Student: The target is a VapC family toxin of a type II toxin-antitoxin system, from the TACK group, and the binder is a nanobody, numbered sequentially.

Target sequence: MRLFDTTFIIDLVNGDPGAARLAKTVDEEESFAAISVITVHEYLLGVHLAYTGPKEIQDQLEKARRDMIPYQTIPLTTEIAEESSKVQAQMQRRGETPGLNDLYIASTALTLKLALVTRNAQDFRRIPGLKIETY

Starting nanobody: QVQLQESGGGLVQAGGSLRLSCAASGYTSSIIFAGWYRQAPGKEREFVAAILLFDLTFYADSVKGRFTISRDNAKNTVYLQMNSLKPEDTAVYYCAAVLDDDEDKYYWGQGTQVTVSS

Backbone model:
Amino acid sequence: MRLFDTTFIIDLVNGDPGAARLAKTVDEEESFAAISVITVHEYLLGVHLAYTGPKEIQDQLEKARRDMIPYQTIPLTTEIAEESSKVQAQMQRRGETPGLNDLYIASTALTLKLALVTRNAQDFRRIPGLKIETY
Amino acid sequence: QVQLQESGGGLVQAGGSLRLSCAASGYTSSIIFAGWYRQAPGKEREFVAAILLFDLTFYADSVKGRFTISRDNAKNTVYLQMNSLKPEDTAVYYCAAVLDDDEDKYYWGQGTQVTVSS
Repeated sequence: MRLFDTTFIIDLVNGDPGAARLAKTVDEEESFAAISVITVHEYLLGVHLAYTGPKEIQDQLEKARRDMIPYQTIPLTTEIAEESSKVQAQMQRRGETPGLNDLYIASTALTLKLALVTRNAQDFRRIPGLKIETY
Repeated sequence: QVQLQESGGGLVQAGGSLRLSCAASGYTSSIIFAGWYRQAPGKEREFVAAILLFDLTFYADSVKGRFTISRDNAKNTVYLQMNSLKPEDTAVYYCAAVLDDDEDKYYWGQGTQVTVSS
């Protein structure tokens, strides 16, 4: 079972060979594939920042939503928020301050026992118990 | 070894209901993911519903509001309650599970036929 982040979606859309191979493997296995609601926010934010015309924004939002159709979207639940508080406290005791979006994405994976698929494994390696898959 | 057994399939008229069961045996760890998939003749197998830890549930858009996934912790059994059945729901239904002891391993049942007549 996998949780994909924004970097995977972007790489897949841009034709990255590693992302394409993993997407094909997931399709053939018919394995559960998810994204966080935080990833929905990050991906759609990119559209709103890149485009200014109302028609262009509408067209690109529709495309971005189609890019996310293959994934189940996991909400930020109470259980995930509770895990994020524990993880953030552990990191702050070590003098580390995680980005809030990365904290919630990692906490989603920890709470539901998903493997996090990301290009940026280095940003997540400090989170204990997190399974990370690169492509 | 681990085995999944689906049951509860059959023939039903449109508007009717069925309850599918998926019983898991041959293991000692807990189920962390269970899912239902279906395959109609000449089509690819498609996602129907899933239940994860903390009973977090997901549904395909085509079944939302009509189907309910649930589980019985005492029996290690997963259910799919199918209400307001349509001819389009006719398919072989497969259950899938992932266990806590091997989180990369998907187990699949052999499938149960559901036929919805108009």

How does it sit?

Tutor: All structures and binding outcomes here are computed, not measured. The nanobody's CDR2 lays hydrophobic side chains across target F32, I74, P75 and L112, while CDR1 covers target M1. From CDR3, D100 forms a salt bridge with target K113, and framework Y37, R45 and W108 gather around target E30.

Student: What does F58→L/L99→F do to the nanobody?

Tutor: It is predicted to be beneficial, and becomes the working design. In CDR2, the smaller L58 keeps target F32 but gives up Q72 and I74, while nanobody F47 gains contact with F32. Neither residue at CDR3 position 99 touches the target steadily. The contacts don't explain the gain, and neither swap can be credited alone.

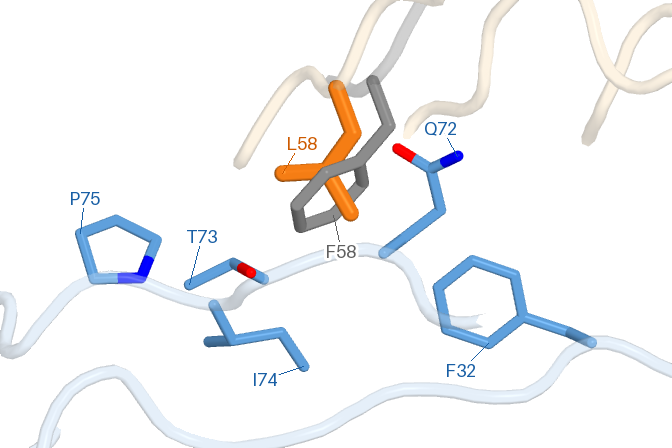
F58→L beside target F32, Q72 and I74, with the old side chain gray, the new one orange and target residues blue. The close-ups each come from a single predicted structure, whose polar contacts are dashed; only those that persist from model to model count as bonds in the text.

Student: And F33→Y/D104→Y?

Tutor: That pair is predicted to destabilize the complex. In CDR1, Y33 meets target M1 and F32 as phenylalanine does. In CDR3, Y104 rests against target K131 but cannot keep the aspartate's salt bridge, a plausible cost.

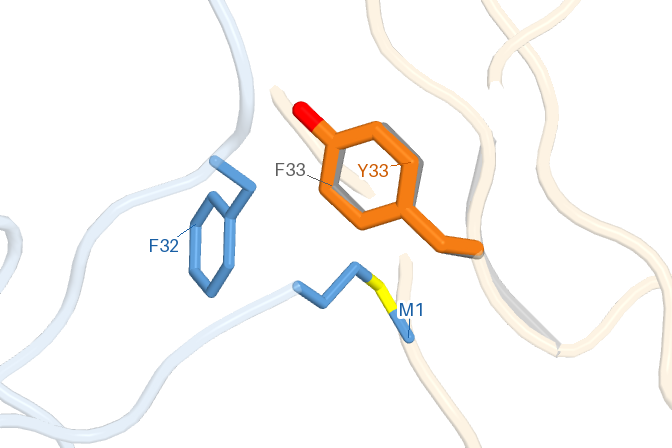
F33→Y with target M1 and F32.

Student: What about L53→A?

Tutor: The prediction is strongly deleterious. L53, in CDR2, lies against target L112 and K113, and with alanine no reliable binding arrangement emerges. A methyl group probably cannot fill the space leucine occupies.

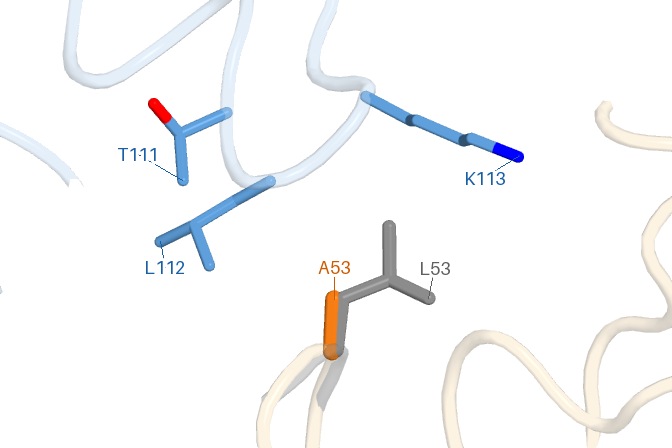
L53→A near target T111, L112 and K113.

Student: How does L58→F/D100→H fare?

Tutor: It is predicted to be deleterious, so the working design stands. F58 regains target Q72 and I74, but H100 only leans on target K113, where aspartate pairs with its charge. Losing that pairing may hurt, although nanobody E103 forms a replacement bridge and the two swaps aren't separated.

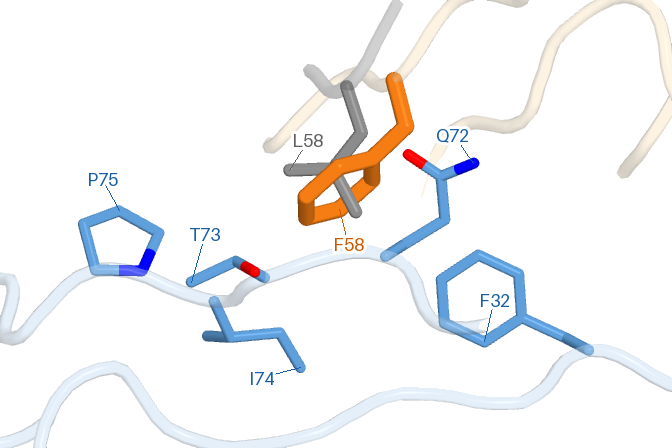
L58→F with target F32, Q72 and I74.

Student: Suppose we make F33→N.

Tutor: This step is predicted to be neutral and isn't kept. Asparagine retains target M1 and trades contact with F32 for a hydrogen bond to the L112 backbone. Nanobody E103 gains salt bridges to target K113 and K131, while Y106 loses its bond to the F32 backbone. Gains and losses seem to cancel.

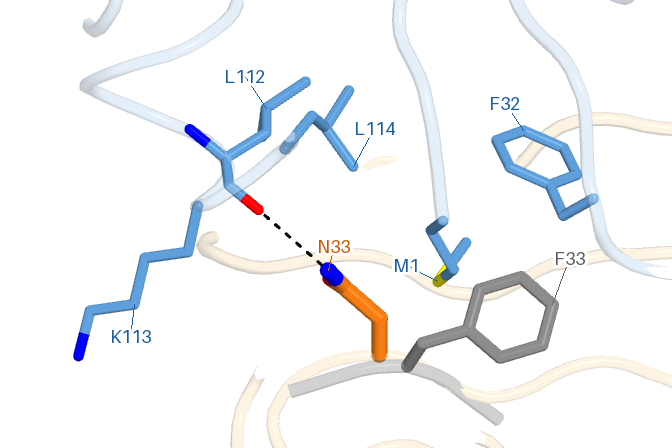
N33, replacing phenylalanine, among target M1, F32 and L112.

Student: What about F33→Y alone?

Tutor: It is predicted to stabilize the complex, and joins the working design. Both rings touch target M1 and F32, so the contacts don't reveal what the hydroxyl adds. The result does point to D104→Y as the liability in the earlier pair.

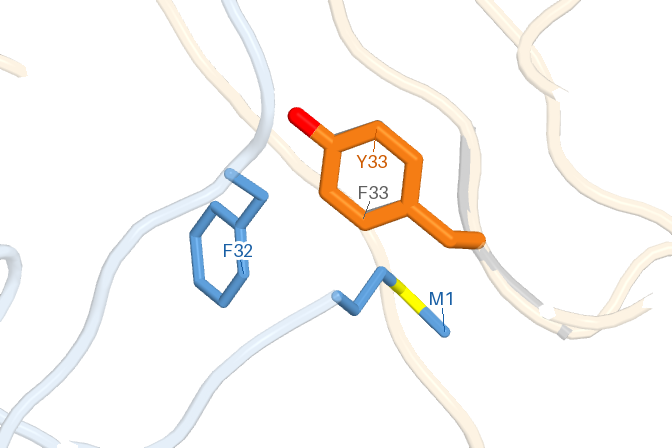
F33→Y against target M1 and F32.

Student: And L58→F/E103→R?

Tutor: Together they are predicted to be beneficial, and both carry forward. F58 spans target F32, Q72 and I74 again, and nanobody Y37 recovers a hydrogen bond to the target E30 backbone. In CDR3, R103 lies against target K113 despite their like charges. The ring's broader coverage may outweigh that repulsion, but neither swap is isolated.

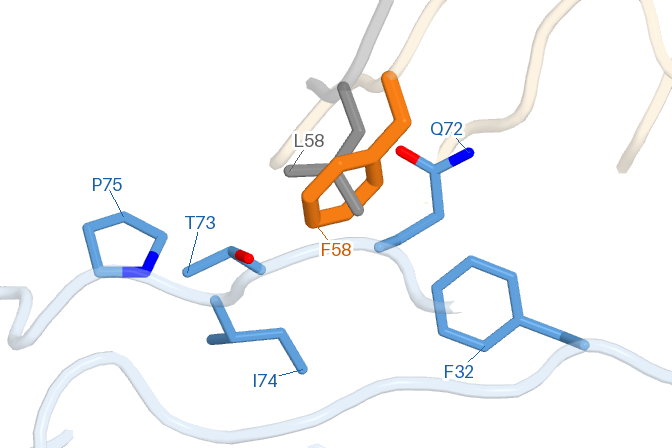
L58→F alongside target F32, Q72 and I74.

Student: What happens with F58→I?

Tutor: That swap is predicted to destabilize the complex. Isoleucine keeps only target Q72, and the bond from nanobody Y37 disappears. Its branched shape may cover this surface poorly, missing target F32, which both phenylalanine and leucine reach.

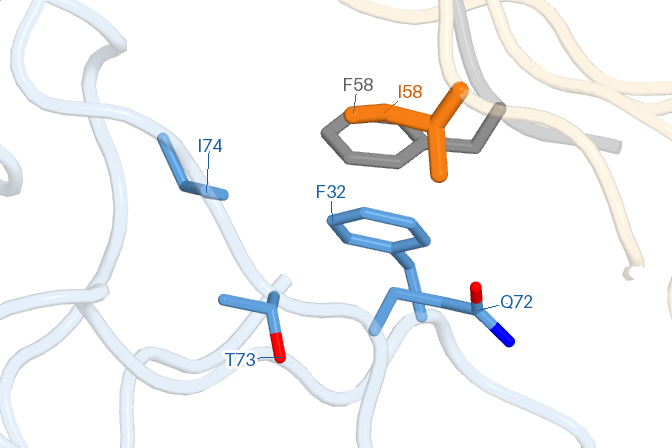
F58→I near target F32, Q72 and I74.

Student: How about L52→D/F58→K?

Tutor: A large destabilization is predicted. In CDR2, L52 normally touches target F32 and L112, and F58 shares F32; the variant has no dependable pose. Burying charges against this greasy patch is probably costly, though either swap could be responsible.

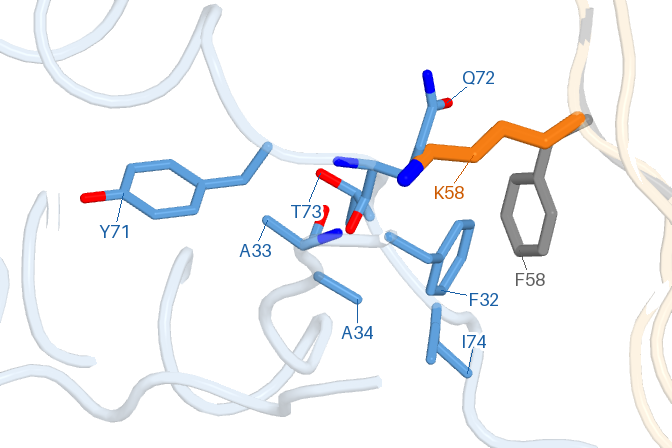
F58→K, laid onto the earlier design's pose, near target F32, Q72 and I74.

Student: And Y33→F/L53→A?

Tutor: This is predicted to be strongly deleterious, with no trustworthy placement on the target. It removes the hydroxyl near target M1 and F32 and the leucine against L112 and K113. Since earlier designs dock with F33, and L53→A alone is damaging, alanine is the likelier cause.

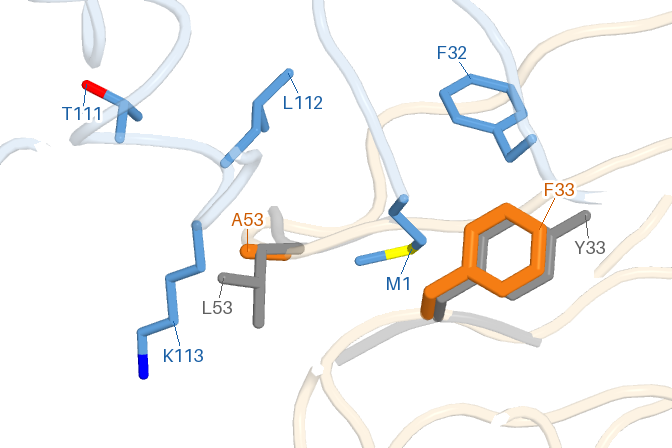
Y33→F/L53→A with target M1, F32, L112 and K113.

Student: What does F54→I/D100→E give?

Tutor: A predicted destabilization. In CDR2, I54 keeps target E79 and T111 and adds L112, while E100 preserves the salt bridge to target K113. Ring shape or acid length might matter, but the contacts offer no clear explanation.

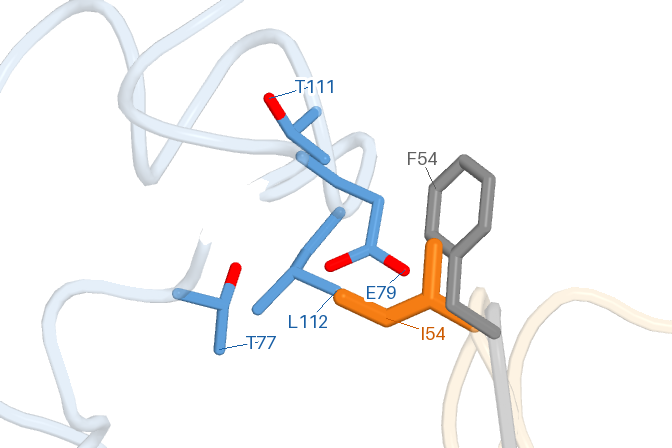
F54→I beside target E79, T111 and L112.

Student: What about Y33→R?

Tutor: It is predicted to destabilize the complex severely. Tyrosine nestles against target M1 and F32, whereas the arginine variant finds no convincing pose. Neutral asparagine is tolerated here, so charge or length is a likelier problem than polarity itself.

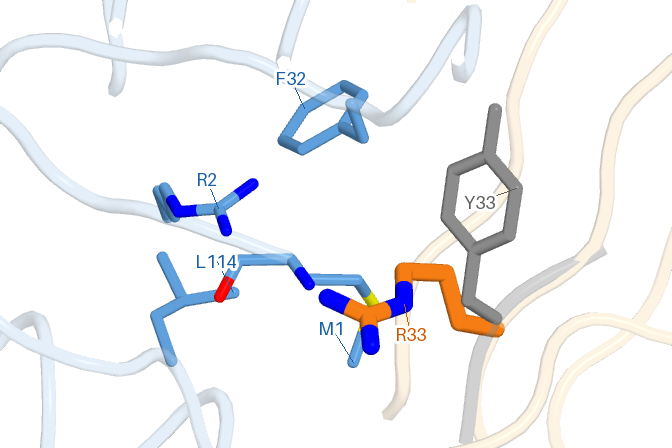
Y33→R, laid onto the earlier design's pose, near target M1, R2 and F32.

Student: And L52→Y/Y106→W?

Tutor: The pair is predicted to be highly deleterious, leaving the docking uncertain. L52 fits against target F32 and L112, while Y106, in CDR3, touches target S31 and hydrogen-bonds to the backbone of M1 and F32. Tyrosine may crowd the first site, and tryptophan lacks the hydroxyl at the second; their effects can't be separated.

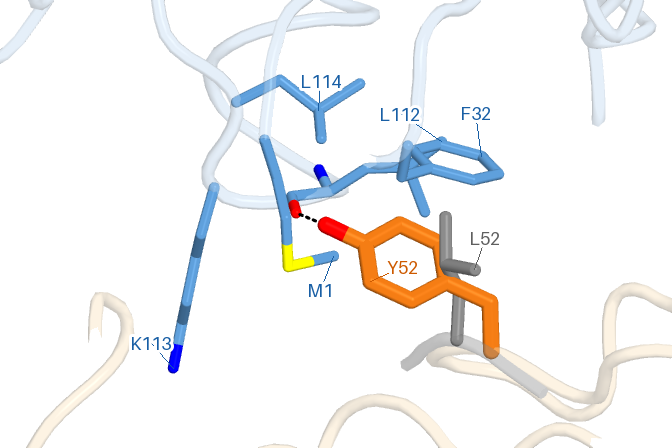
L52→Y among target M1, F32 and L112.

Student: How does F58→Y/Y106→R come out?

Tutor: Strongly deleterious, by prediction, despite new hydrogen bonds. Y58 bonds to the target T73 backbone but loses I74. R106 bonds to the backbone of target E29 and E30, abandoning M1, S31 and F32. Nanobody A50 and W108 also lose their contacts, so the new bonds apparently don't repay the disruption.

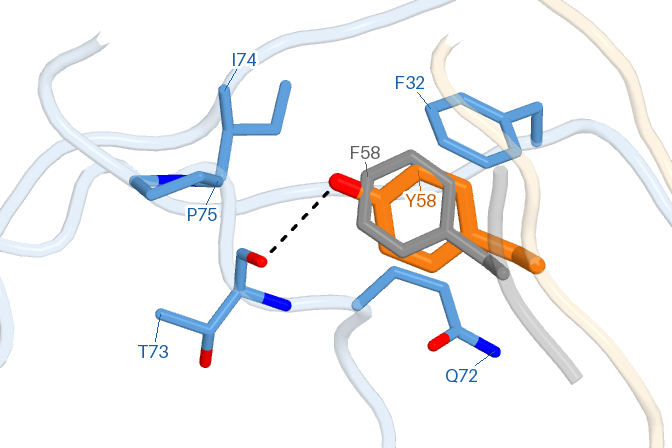
F58→Y with target F32, Q72, T73 and I74.

Student: What about Y33→M/L53→Y?

Tutor: A severe loss of stability is predicted, and no pose is well supported. Flexible methionine replaces the ring on target M1 and F32, and a bulky ring replaces the leucine on L112 and K113. Either could spoil the fit.

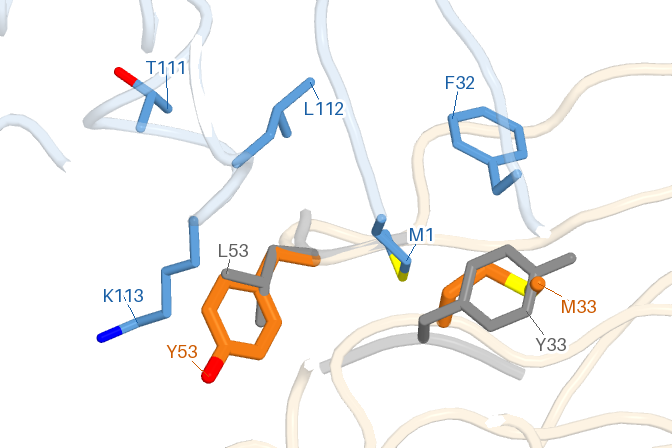
L53→Y/Y33→M near target M1, F32, L112 and K113.

Student: And L53→A alone, on the current working design?

Tutor: Again it is predicted to be strongly deleterious. Alanine only grazes target T111 and L112 and loses K113, supporting the inference that this site needs leucine's reach.

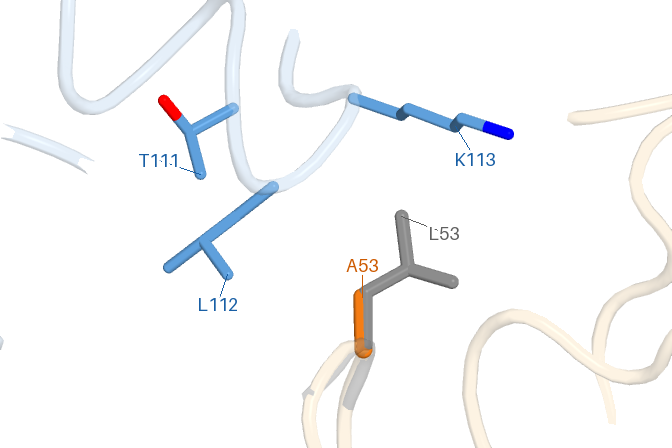
L53→A beside target T111, L112 and K113.

Student: Which design is best overall?

Tutor: The working design, carrying F33→Y/L99→F/E103→R, with position 58 back at phenylalanine. It is predicted to form a far more stable complex than the start, with a confidently modelled interface.

Final nanobody: QVQLQESGGGLVQAGGSLRLSCAASGYTSSIIYAGWYRQAPGKEREFVAAILLFDLTFYADSVKGRFTISRDNAKNTVYLQMNSLKPEDTAVYYCAAVFDDDRDKYYWGQGTQVTVSS

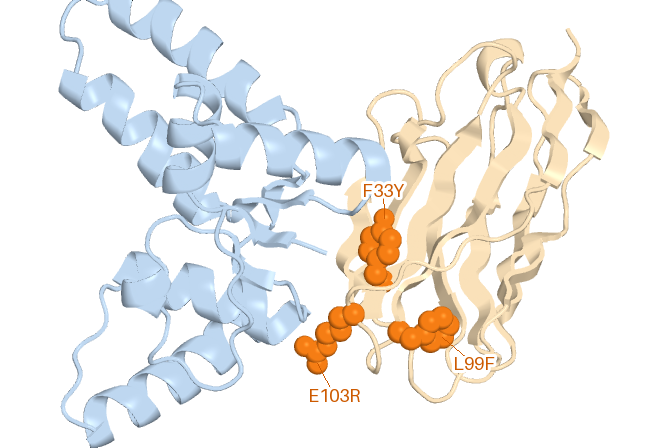
The final complex, with the target pale blue, the nanobody pale orange and side chains that differ from the start as orange spheres.

Student: So what does this target want from a binder?

Tutor: The predictions favor close hydrophobic cover of target M1, F32, I74 and L112. On the nanobody, leucine at 53 has the clearest support. Position 33 does best with tyrosine and tolerates phenylalanine or asparagine. At 58, phenylalanine beats isoleucine, though leucine also appears in an improved design.

Around that core, they favor keeping nanobody D104, which can pair with target K131, and the framework contacts with target E30. L52, F54, D100 and Y106 also look worth retaining, although each is changed only in paired swaps. F99 and R103 have no individually established benefit.

They disfavor shrinking position 53, putting arginine at 33 and, less certainly, introducing charges at 52 or 58 or extra bulk at 52 or 53. New hydrogen bonds are no assurance of better predicted binding when existing packing is lost.